# Side-chain edits to a minibinder against a Cytophagales porin

A loop phenylalanine, ringed by side chains from both binder helices, is the most distinctive residue of this site. The target is a porin family protein from Cytophagales, and the binder is a 74-residue minibinder. All structures and outcomes here are computed predictions, untested by experiment.

Target sequence: MKKVVLTMFVACCAVASFAQGRFSVGPEVALPMGDFADAVGLGIGGTVRYEAPISGNLNWTATAGFLSFMKETAETPFGDVETSATAIPIQGGIKYYFTESFNGFYAAGELGVHLYKVKAELAGESDDASETEFSFAPGVGYHLGSIDIAARYQIAGDGDYLGFRIAYVFGGK

Starting design: DGKHRIILKILEPIYKVLARVFFKKLAKLFEELENAPEDDDDSEEEILEKIEELSEDYEIIKEQIEKAKKKAQQ

The two are predicted to dock like this:
Amino acid sequence: MKKVVLTMFVACCAVASFAQGRFSVGPEVALPMGDFADAVGLGIGGTVRYEAPISGNLNWTATAGFLSFMKETAETPFGDVETSATAIPIQGGIKYYFTESFNGFYAAGELGVHLYKVKAELAGESDDASETEFSFAPGVGYHLGSIDIAARYQIAGDGDYLGFRIAYVFGGK
Amino acid sequence: DGKHRIILKILEPIYKVLARVFFKKLAKLFEELENAPEDDDDSEEEILEKIEELSEDYEIIKEQIEKAKKKAQQ
Repeated sequence: MKKVVLTMFVACCAVASFAQGRFSVGPEVALPMGDFADAVGLGIGGTVRYEAPISGNLNWTATAGFLSFMKETAETPFGDVETSATAIPIQGGIKYYFTESFNGFYAAGELGVHLYKVKAELAGESDDASETEFSFAPGVGYHLGSIDIAARYQIAGDGDYLGFRIAYVFGGK
Repeated sequence: DGKHRIILKILEPIYKVLARVFFKKLAKLFEELENAPEDDDDSEEEILEKIEELSEDYEIIKEQIEKAKKKAQQ
């Protein structure tokens, strides 16, 4: 009896938190860092996010996205070898707003996975490989009305990149 | 021990496309050799030299990939 009441209370709190949230969607530009920058060029894509209050100025987030990294080229006697990559981030996280929830400057942290697919092409032939990496992303941003602008450093194995996001927030003022 | 490295993962498809291109070029040269006139020794020698050059280029590229692999493992 007490376990059922506690389970129902936790479920109700989760539903209420979810119902107070806002969806956002926006483009993202990714600058590969370190050795990843030698293999691929600039990444372009987008992310969808759900953000809801936890308490006070603290919100939680759930984010999924798709990024396509431009090819890099290396010359060989057999022709140009082109390498490129795609990434699917799937992350949960938190945002802390310095003034009030859903407004102004915030700091953020995200944890999850990045699903990477890497591709090579040479002389009309192509092949790919896939890798899943755990990921962590500290970040900062600014939320103004229906616009959320953010920068975050995605640490995902050796596939690291600096991401810049501009998003439209549904249900904002 | 559970580390996943995307840089090492990129070398896998590079090796695969390199091998496929090499074998396509090699097969074409063997076809040319098979179709060469029997009494034209200069033509056969030229094709054999192309096969040798192709093989040397393939080894050079593989050495560069192994060097990159060692760097990424450090």

The binder's first helix lies along the target's strands, meeting nonpolar residues such as Val118 and Leu122 and acidic ones such as Asp127 and Asp158. Its second helix joins the first around the loop phenylalanine, Phe78. Each trial edits the baseline, meaning the best design so far.

## 1. Ile7Met and Lys25Gln

The Ile7Met and Lys25Gln change is predicted to help binding. Binder Met7 keeps isoleucine's contacts with target Asp35 and Asp158, including a backbone hydrogen bond to the latter, and also reaches Ala39. Binder Gln25 largely gives up the lysine's contact with target Phe78. Methionine's longer, flexible side chain may explain the gain, although neither edit is tested alone. Both enter the baseline.

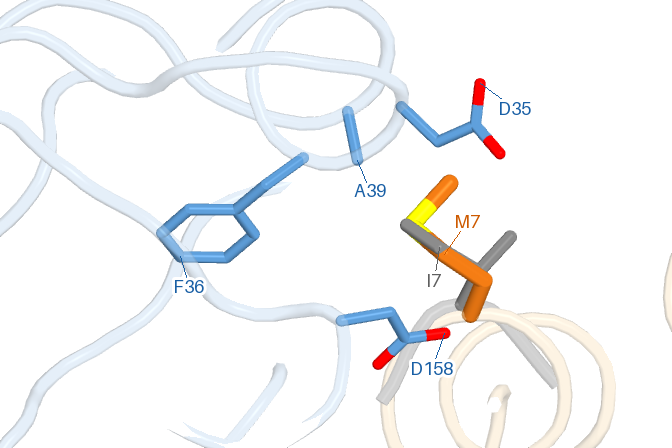
Ile7Met beside target Asp35, Ala39 and Asp158, with the old side chain gray, the new one orange and target residues blue. Here and below, any dashes link polar atoms that lie close in one sampled model; the text follows the consensus of the predictions, so the two can differ.

## 2. Ile10Phe and Ile14Gln

Versus the baseline, the Ile10Phe and Ile14Gln variant is predicted to be a much weaker binder. Binder Ile10 rests on target Thr83 and Val118, and binder Ile14 on Val81, Thr83 and Ala120. The variant cannot be placed reliably, so its contacts are unknown. A polar glutamine may suit this largely nonpolar patch poorly, but the edits' effects are not separated.

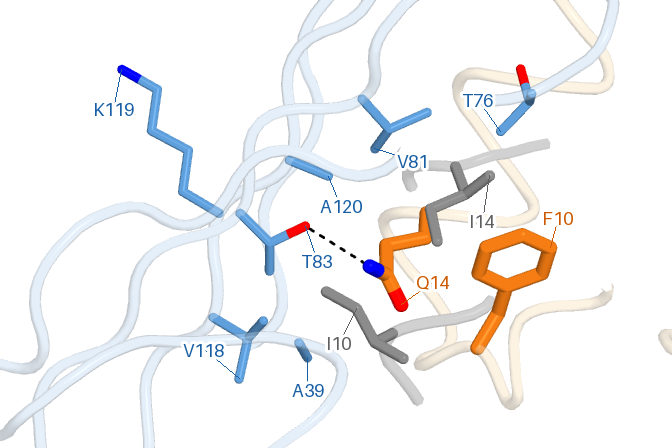
Ile10Phe and Ile14Gln with target Val81, Thr83, Val118 and Ala120.

## 3. Met7Ile, Phe22Tyr and Gln25Val

Together, Met7Ile, Phe22Tyr and Gln25Val sharply weaken predicted affinity, leaving no dependable binding geometry. Ile7 merely restores the starting residue, which casts suspicion on the other edits. Binder Phe22 lies against target Phe78, which binder Gln25 only grazes, and an added hydroxyl or a branched valine may fit badly there.

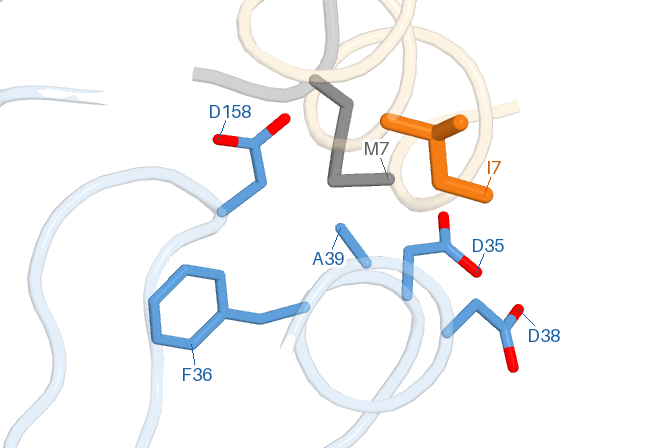
Met7Ile, overlaid on the earlier design's pose, near target Asp35, Ala39 and Asp158.

## 4. Leu18Glu and Leu54Ile

Once Leu18Glu and Leu54Ile are introduced, the design becomes a weaker binder in the model. Both leucines, one from each helix, touch target Phe78. Binder Glu18 retains only target Leu122, and binder Ile54 scarcely reaches the ring. Binder Gln25 now meets Phe78, but apparently cannot replace the lost nonpolar cover.

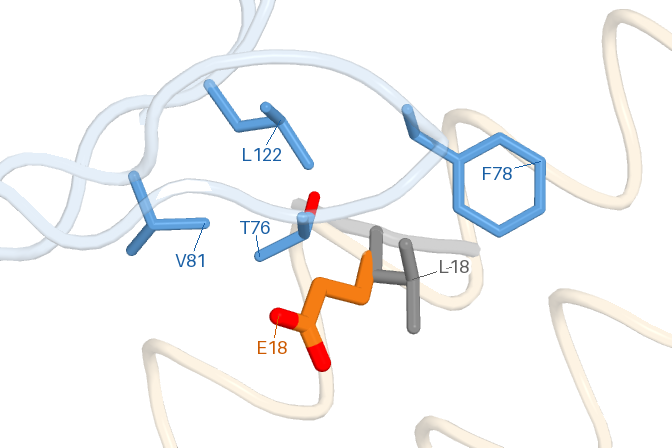
Leu18Glu with target Thr76, Phe78, Val81 and Leu122.

## 5. Met7Pro and Leu18Arg

Met7Pro with Leu18Arg seems to hurt predicted binding severely, and no credible complex emerges. Proline lacks an amide hydrogen, so it may break the backbone hydrogen bond to target Asp158. Arginine brings a charge where leucine meets the nonpolar target residues Phe78 and Leu122. Either could be responsible.

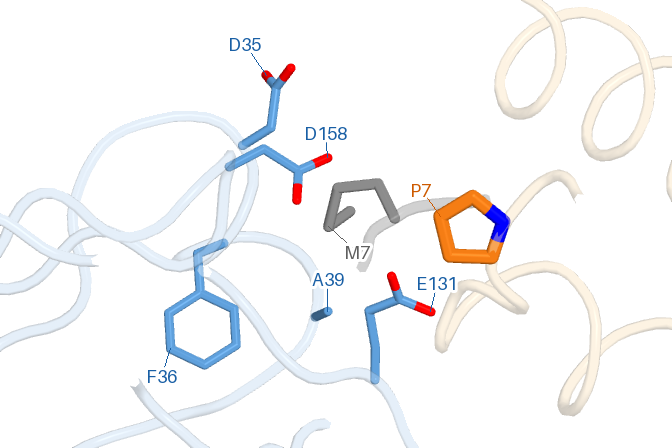
Met7Pro, overlaid on the earlier design's pose, near target Asp35, Ala39 and Asp158.

## 6. Leu18Ala and Asp57Tyr

Leu18Ala with Asp57Tyr is strongly unfavorable for computed binding. In the baseline, binder Leu18 contacts target Phe78 and Leu122, while binder Asp57 sits against target Pro77 and Phe78. Alanine may leave a gap and tyrosine may crowd the loop, though the variant's placement is too uncertain to show either.

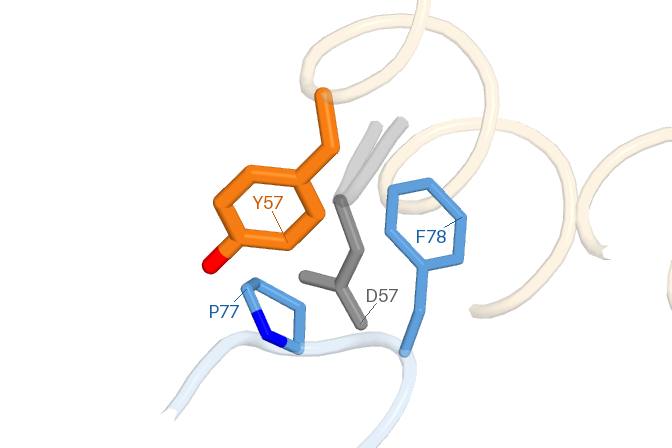
Asp57Tyr beside target Pro77 and Phe78.

## 7. Ile6Arg and Leu18Ile

The Ile6Arg and Leu18Ile change is predicted to hurt binding greatly, and yields no trustworthy pose. Binder Ile6 nestles against target Phe36 and Tyr116, flanked by Glu131 and Glu133. Despite those acids, arginine may be a poor partner for the aromatic rings. Isoleucine at binder position 18 stays nonpolar but presents a different shape to target Phe78.

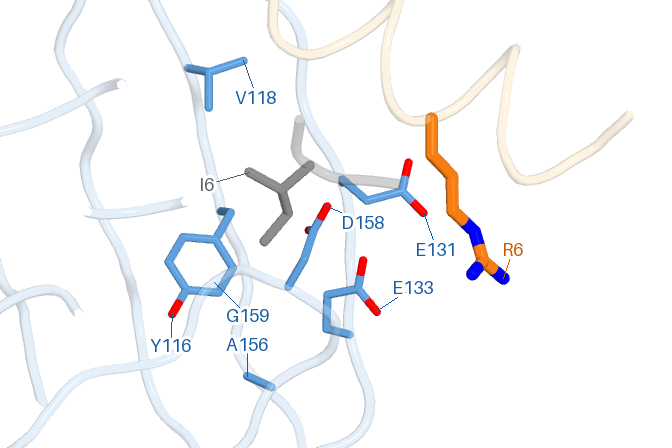
Ile6Arg, overlaid on the earlier design's pose, among target Tyr116, Glu131, Glu133 and Asp158.

## 8. Pro13Tyr and Leu54Arg

Versus the baseline, the Pro13Tyr and Leu54Arg variant is expected to bind far more weakly. Binder Pro13 sits close to target Ala120, Asp127 and Asp128, where tyrosine may be too bulky. Arginine replaces a nonpolar neighbor of target Phe78 with a charged one. Without a reliable complex, both explanations remain tentative.

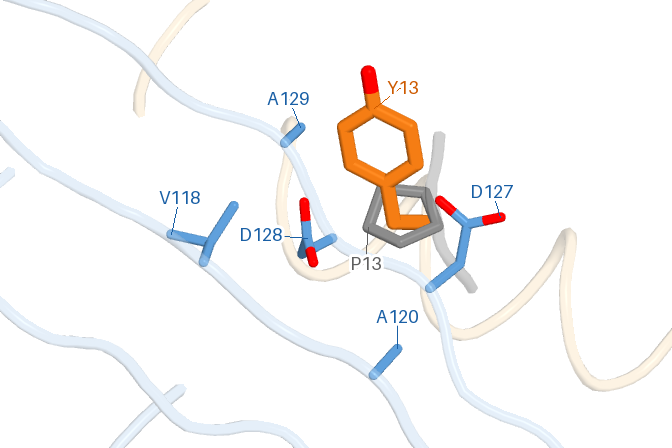
Pro13Tyr, overlaid on the earlier design's pose, near target Ala120, Asp127 and Asp128.

## 9. Leu18Met and Phe22Val

Leu18Met and Phe22Val together greatly weaken modelled affinity. Binder Met18 keeps leucine's partners and adds target Thr76, and binder Val22 still touches target Phe78. However, binder Val21 and Tyr58 lose that ring, and binder Asp57 loses target Pro77. The edits appear to loosen the surrounding grip on the loop.

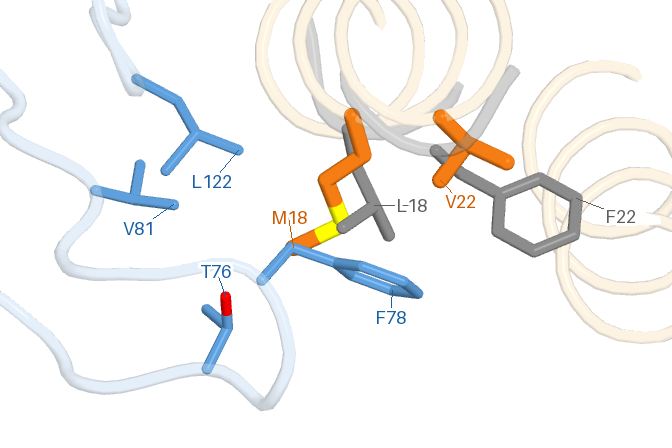
Leu18Met and Phe22Val with target Thr76, Phe78 and Leu122.

## 10. Phe22Leu and Leu54Asp

Once Phe22Leu and Leu54Asp are introduced, predicted binding becomes much weaker, with no well-defined arrangement on the target. Both original residues contact target Phe78. Shrinking one and giving the other a charge plausibly erodes the ring's hydrophobic enclosure. The baseline remains the design from trial 1.

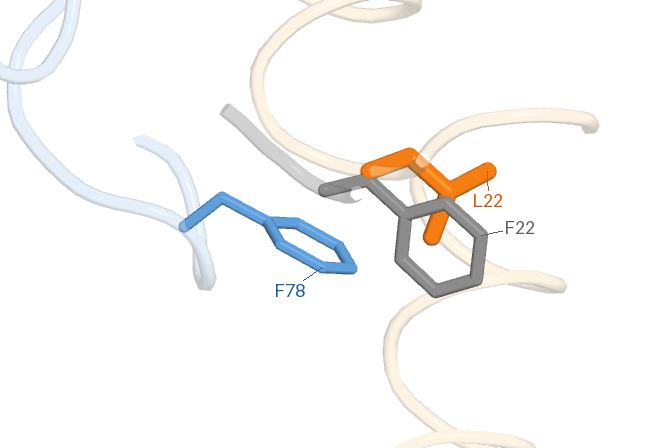
Phe22Leu beside target Phe78.

## 11. Pro13Val and Lys16Asn

Pro13Val with Lys16Asn seems to help binding in the model. Binder Val13 keeps proline's contacts and adds target Ala129, while binder Asn16 hydrogen-bonds to target Asp127, which lysine only touched. Elsewhere, binder Arg5 gains a salt bridge to target Glu133 and a hydrogen bond to the Thr132 backbone. Removing a proline may also relax the helix, but credit cannot be divided. Both edits are carried forward.

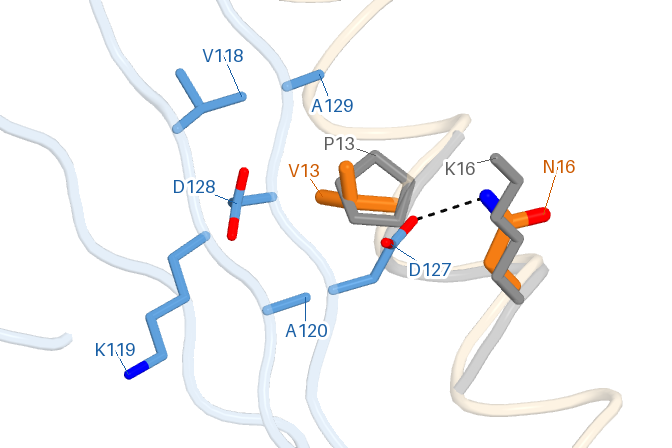
Pro13Val and Lys16Asn with target Ala120, Asp127, Asp128 and Ala129.

## 12. Leu18Pro and Arg20Gln

Leu18Pro with Arg20Gln is highly unfavorable for predicted binding. Binder Pro18 still meets target Phe78 and Leu122, but binder Gln20 loses arginine's hydrogen bond to the backbone of target Ser126. Distant contacts shift too, with binder Ile6 leaving target Phe36. This suggests that proline distorts the helix.

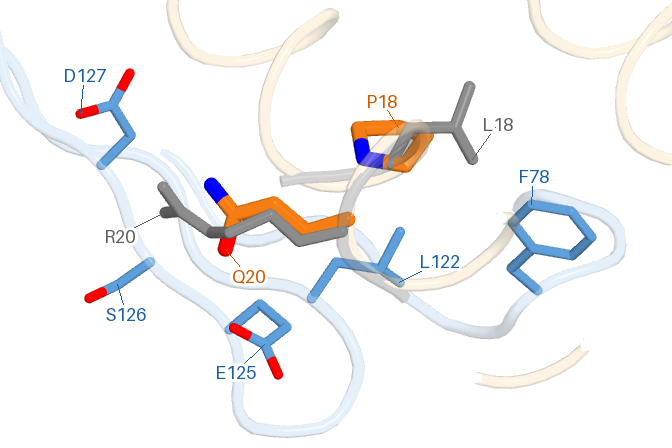
Leu18Pro and Arg20Gln with target Phe78, Leu122, Glu125 and Ser126.

## 13. Val13Ile and Tyr58Leu

The Val13Ile and Tyr58Leu change hurts computed binding. Binder Ile13 trades target Ala129 for Val118 and Lys119, binder Leu58 stays on target Phe78, and binder Lys9 gains a salt bridge to target Glu131. These contacts do not explain the decline, although leucine may be a poorer partner for the ring than aromatic tyrosine.

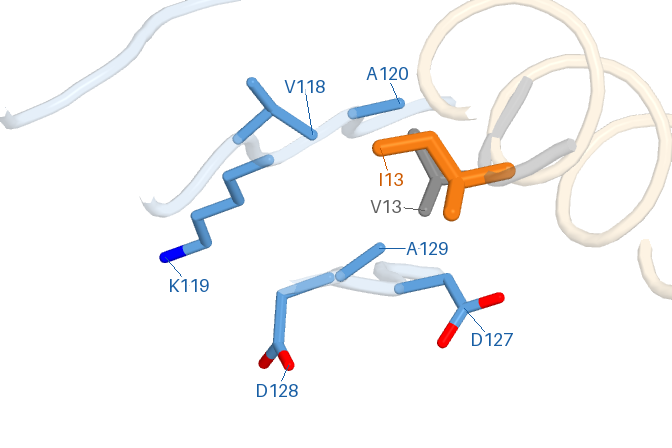
Val13Ile with target Val118, Lys119, Ala120 and Ala129.

## 14. Met7Arg and Lys9Phe

Versus the baseline, the Met7Arg and Lys9Phe variant is predicted to be far the weaker binder. Binder Arg7 forms a salt bridge with target Asp35 but loses methionine's packing against Ala39 and Asp158. Binder Phe9 adds target Val118 and Ser130, yet removes a positive charge beside Glu131. The new contacts apparently fail to repay these losses, and the trial 11 design stays the baseline.

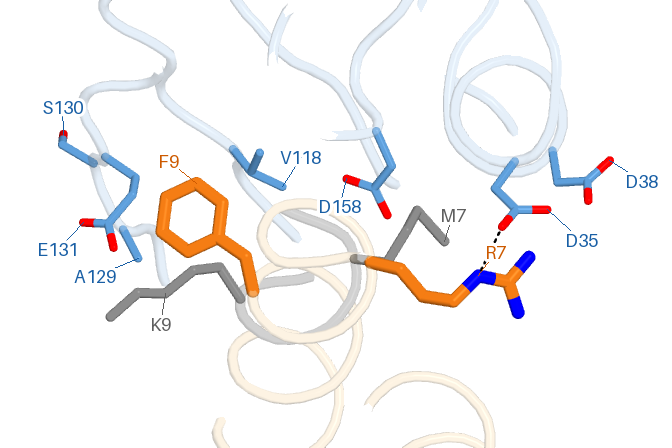
Met7Arg and Lys9Phe with target Asp35, Val118, Glu131 and Asp158.

## 15. Ile10Phe, Leu54Met and Ile61Leu

Together, Ile10Phe, Leu54Met and Ile61Leu improve predicted affinity. In the baseline, binder Ile10 touches target Ala39 and Val118, and phenylalanine extends this to Phe36, Val40, Thr83 and Ser84, plausibly filling spare room. Binder Met54 and Leu61 both stay on target Phe78, with Leu61 exchanging target Pro77 for Thr76. No edit is isolated, but Phe10 is tolerated here, which points toward Ile14Gln as the problem in trial 2. All three edits are kept.

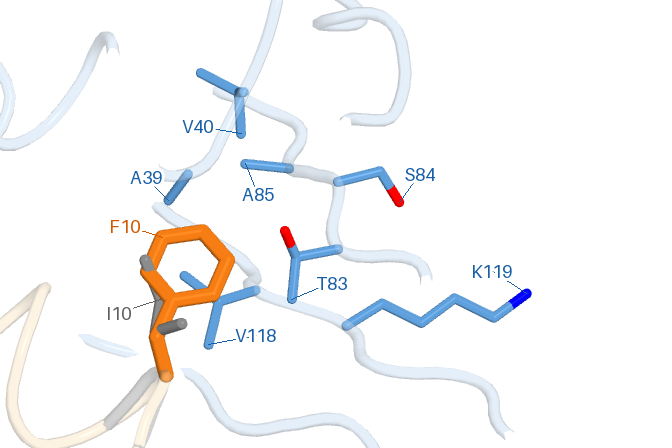
Ile10Phe with target Ala39, Val40, Thr83, Ser84 and Val118.

## The final design

The best design comes from trial 15 and carries Ile7Met, Ile10Phe, Pro13Val, Lys16Asn, Lys25Gln, Leu54Met and Ile61Leu. It is predicted to bind far better than the start, with a confidently modelled interface.

Final sequence: DGKHRIMLKFLEVIYNVLARVFFKQLAKLFEELENAPEDDDDSEEEILEKIEEMSEDYEILKEQIEKAKKKAQQ

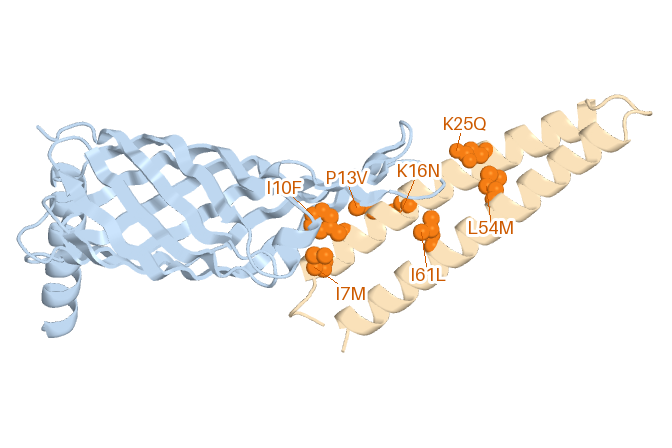
The final complex, with the target pale blue, the binder pale orange and side chains that differ from the start as orange spheres.

## What the target wants from a binder

The predictions favor a largely nonpolar enclosure for target Phe78, built from binder Leu18, Val21, Phe22, Met54, Tyr58 and Leu61, with Asp57 alongside. Every variant replacing Leu18 or Phe22 fares worse, even with similar side chains, although each also carries other edits.

Along the first helix, they favor hydrophobic binder residues of fitting size: isoleucine at 6 and 14, methionine at 7, phenylalanine at 10 and valine at 13 and 17. The backbone at 6 and 7 hydrogen-bonds to target Asp158. Polar side chains meet the target's other acids, with binder Arg5 at Glu131 and Glu133, Asn16 at Asp127, and Arg20 and Lys24 at Glu125.

The predictions disfavor variants with charges at binder positions 6, 7, 18 or 54, proline at 7 or 18, glutamine at 14, or residues larger than valine at 13. They favor preserving close nonpolar packing over trading it for a new salt bridge.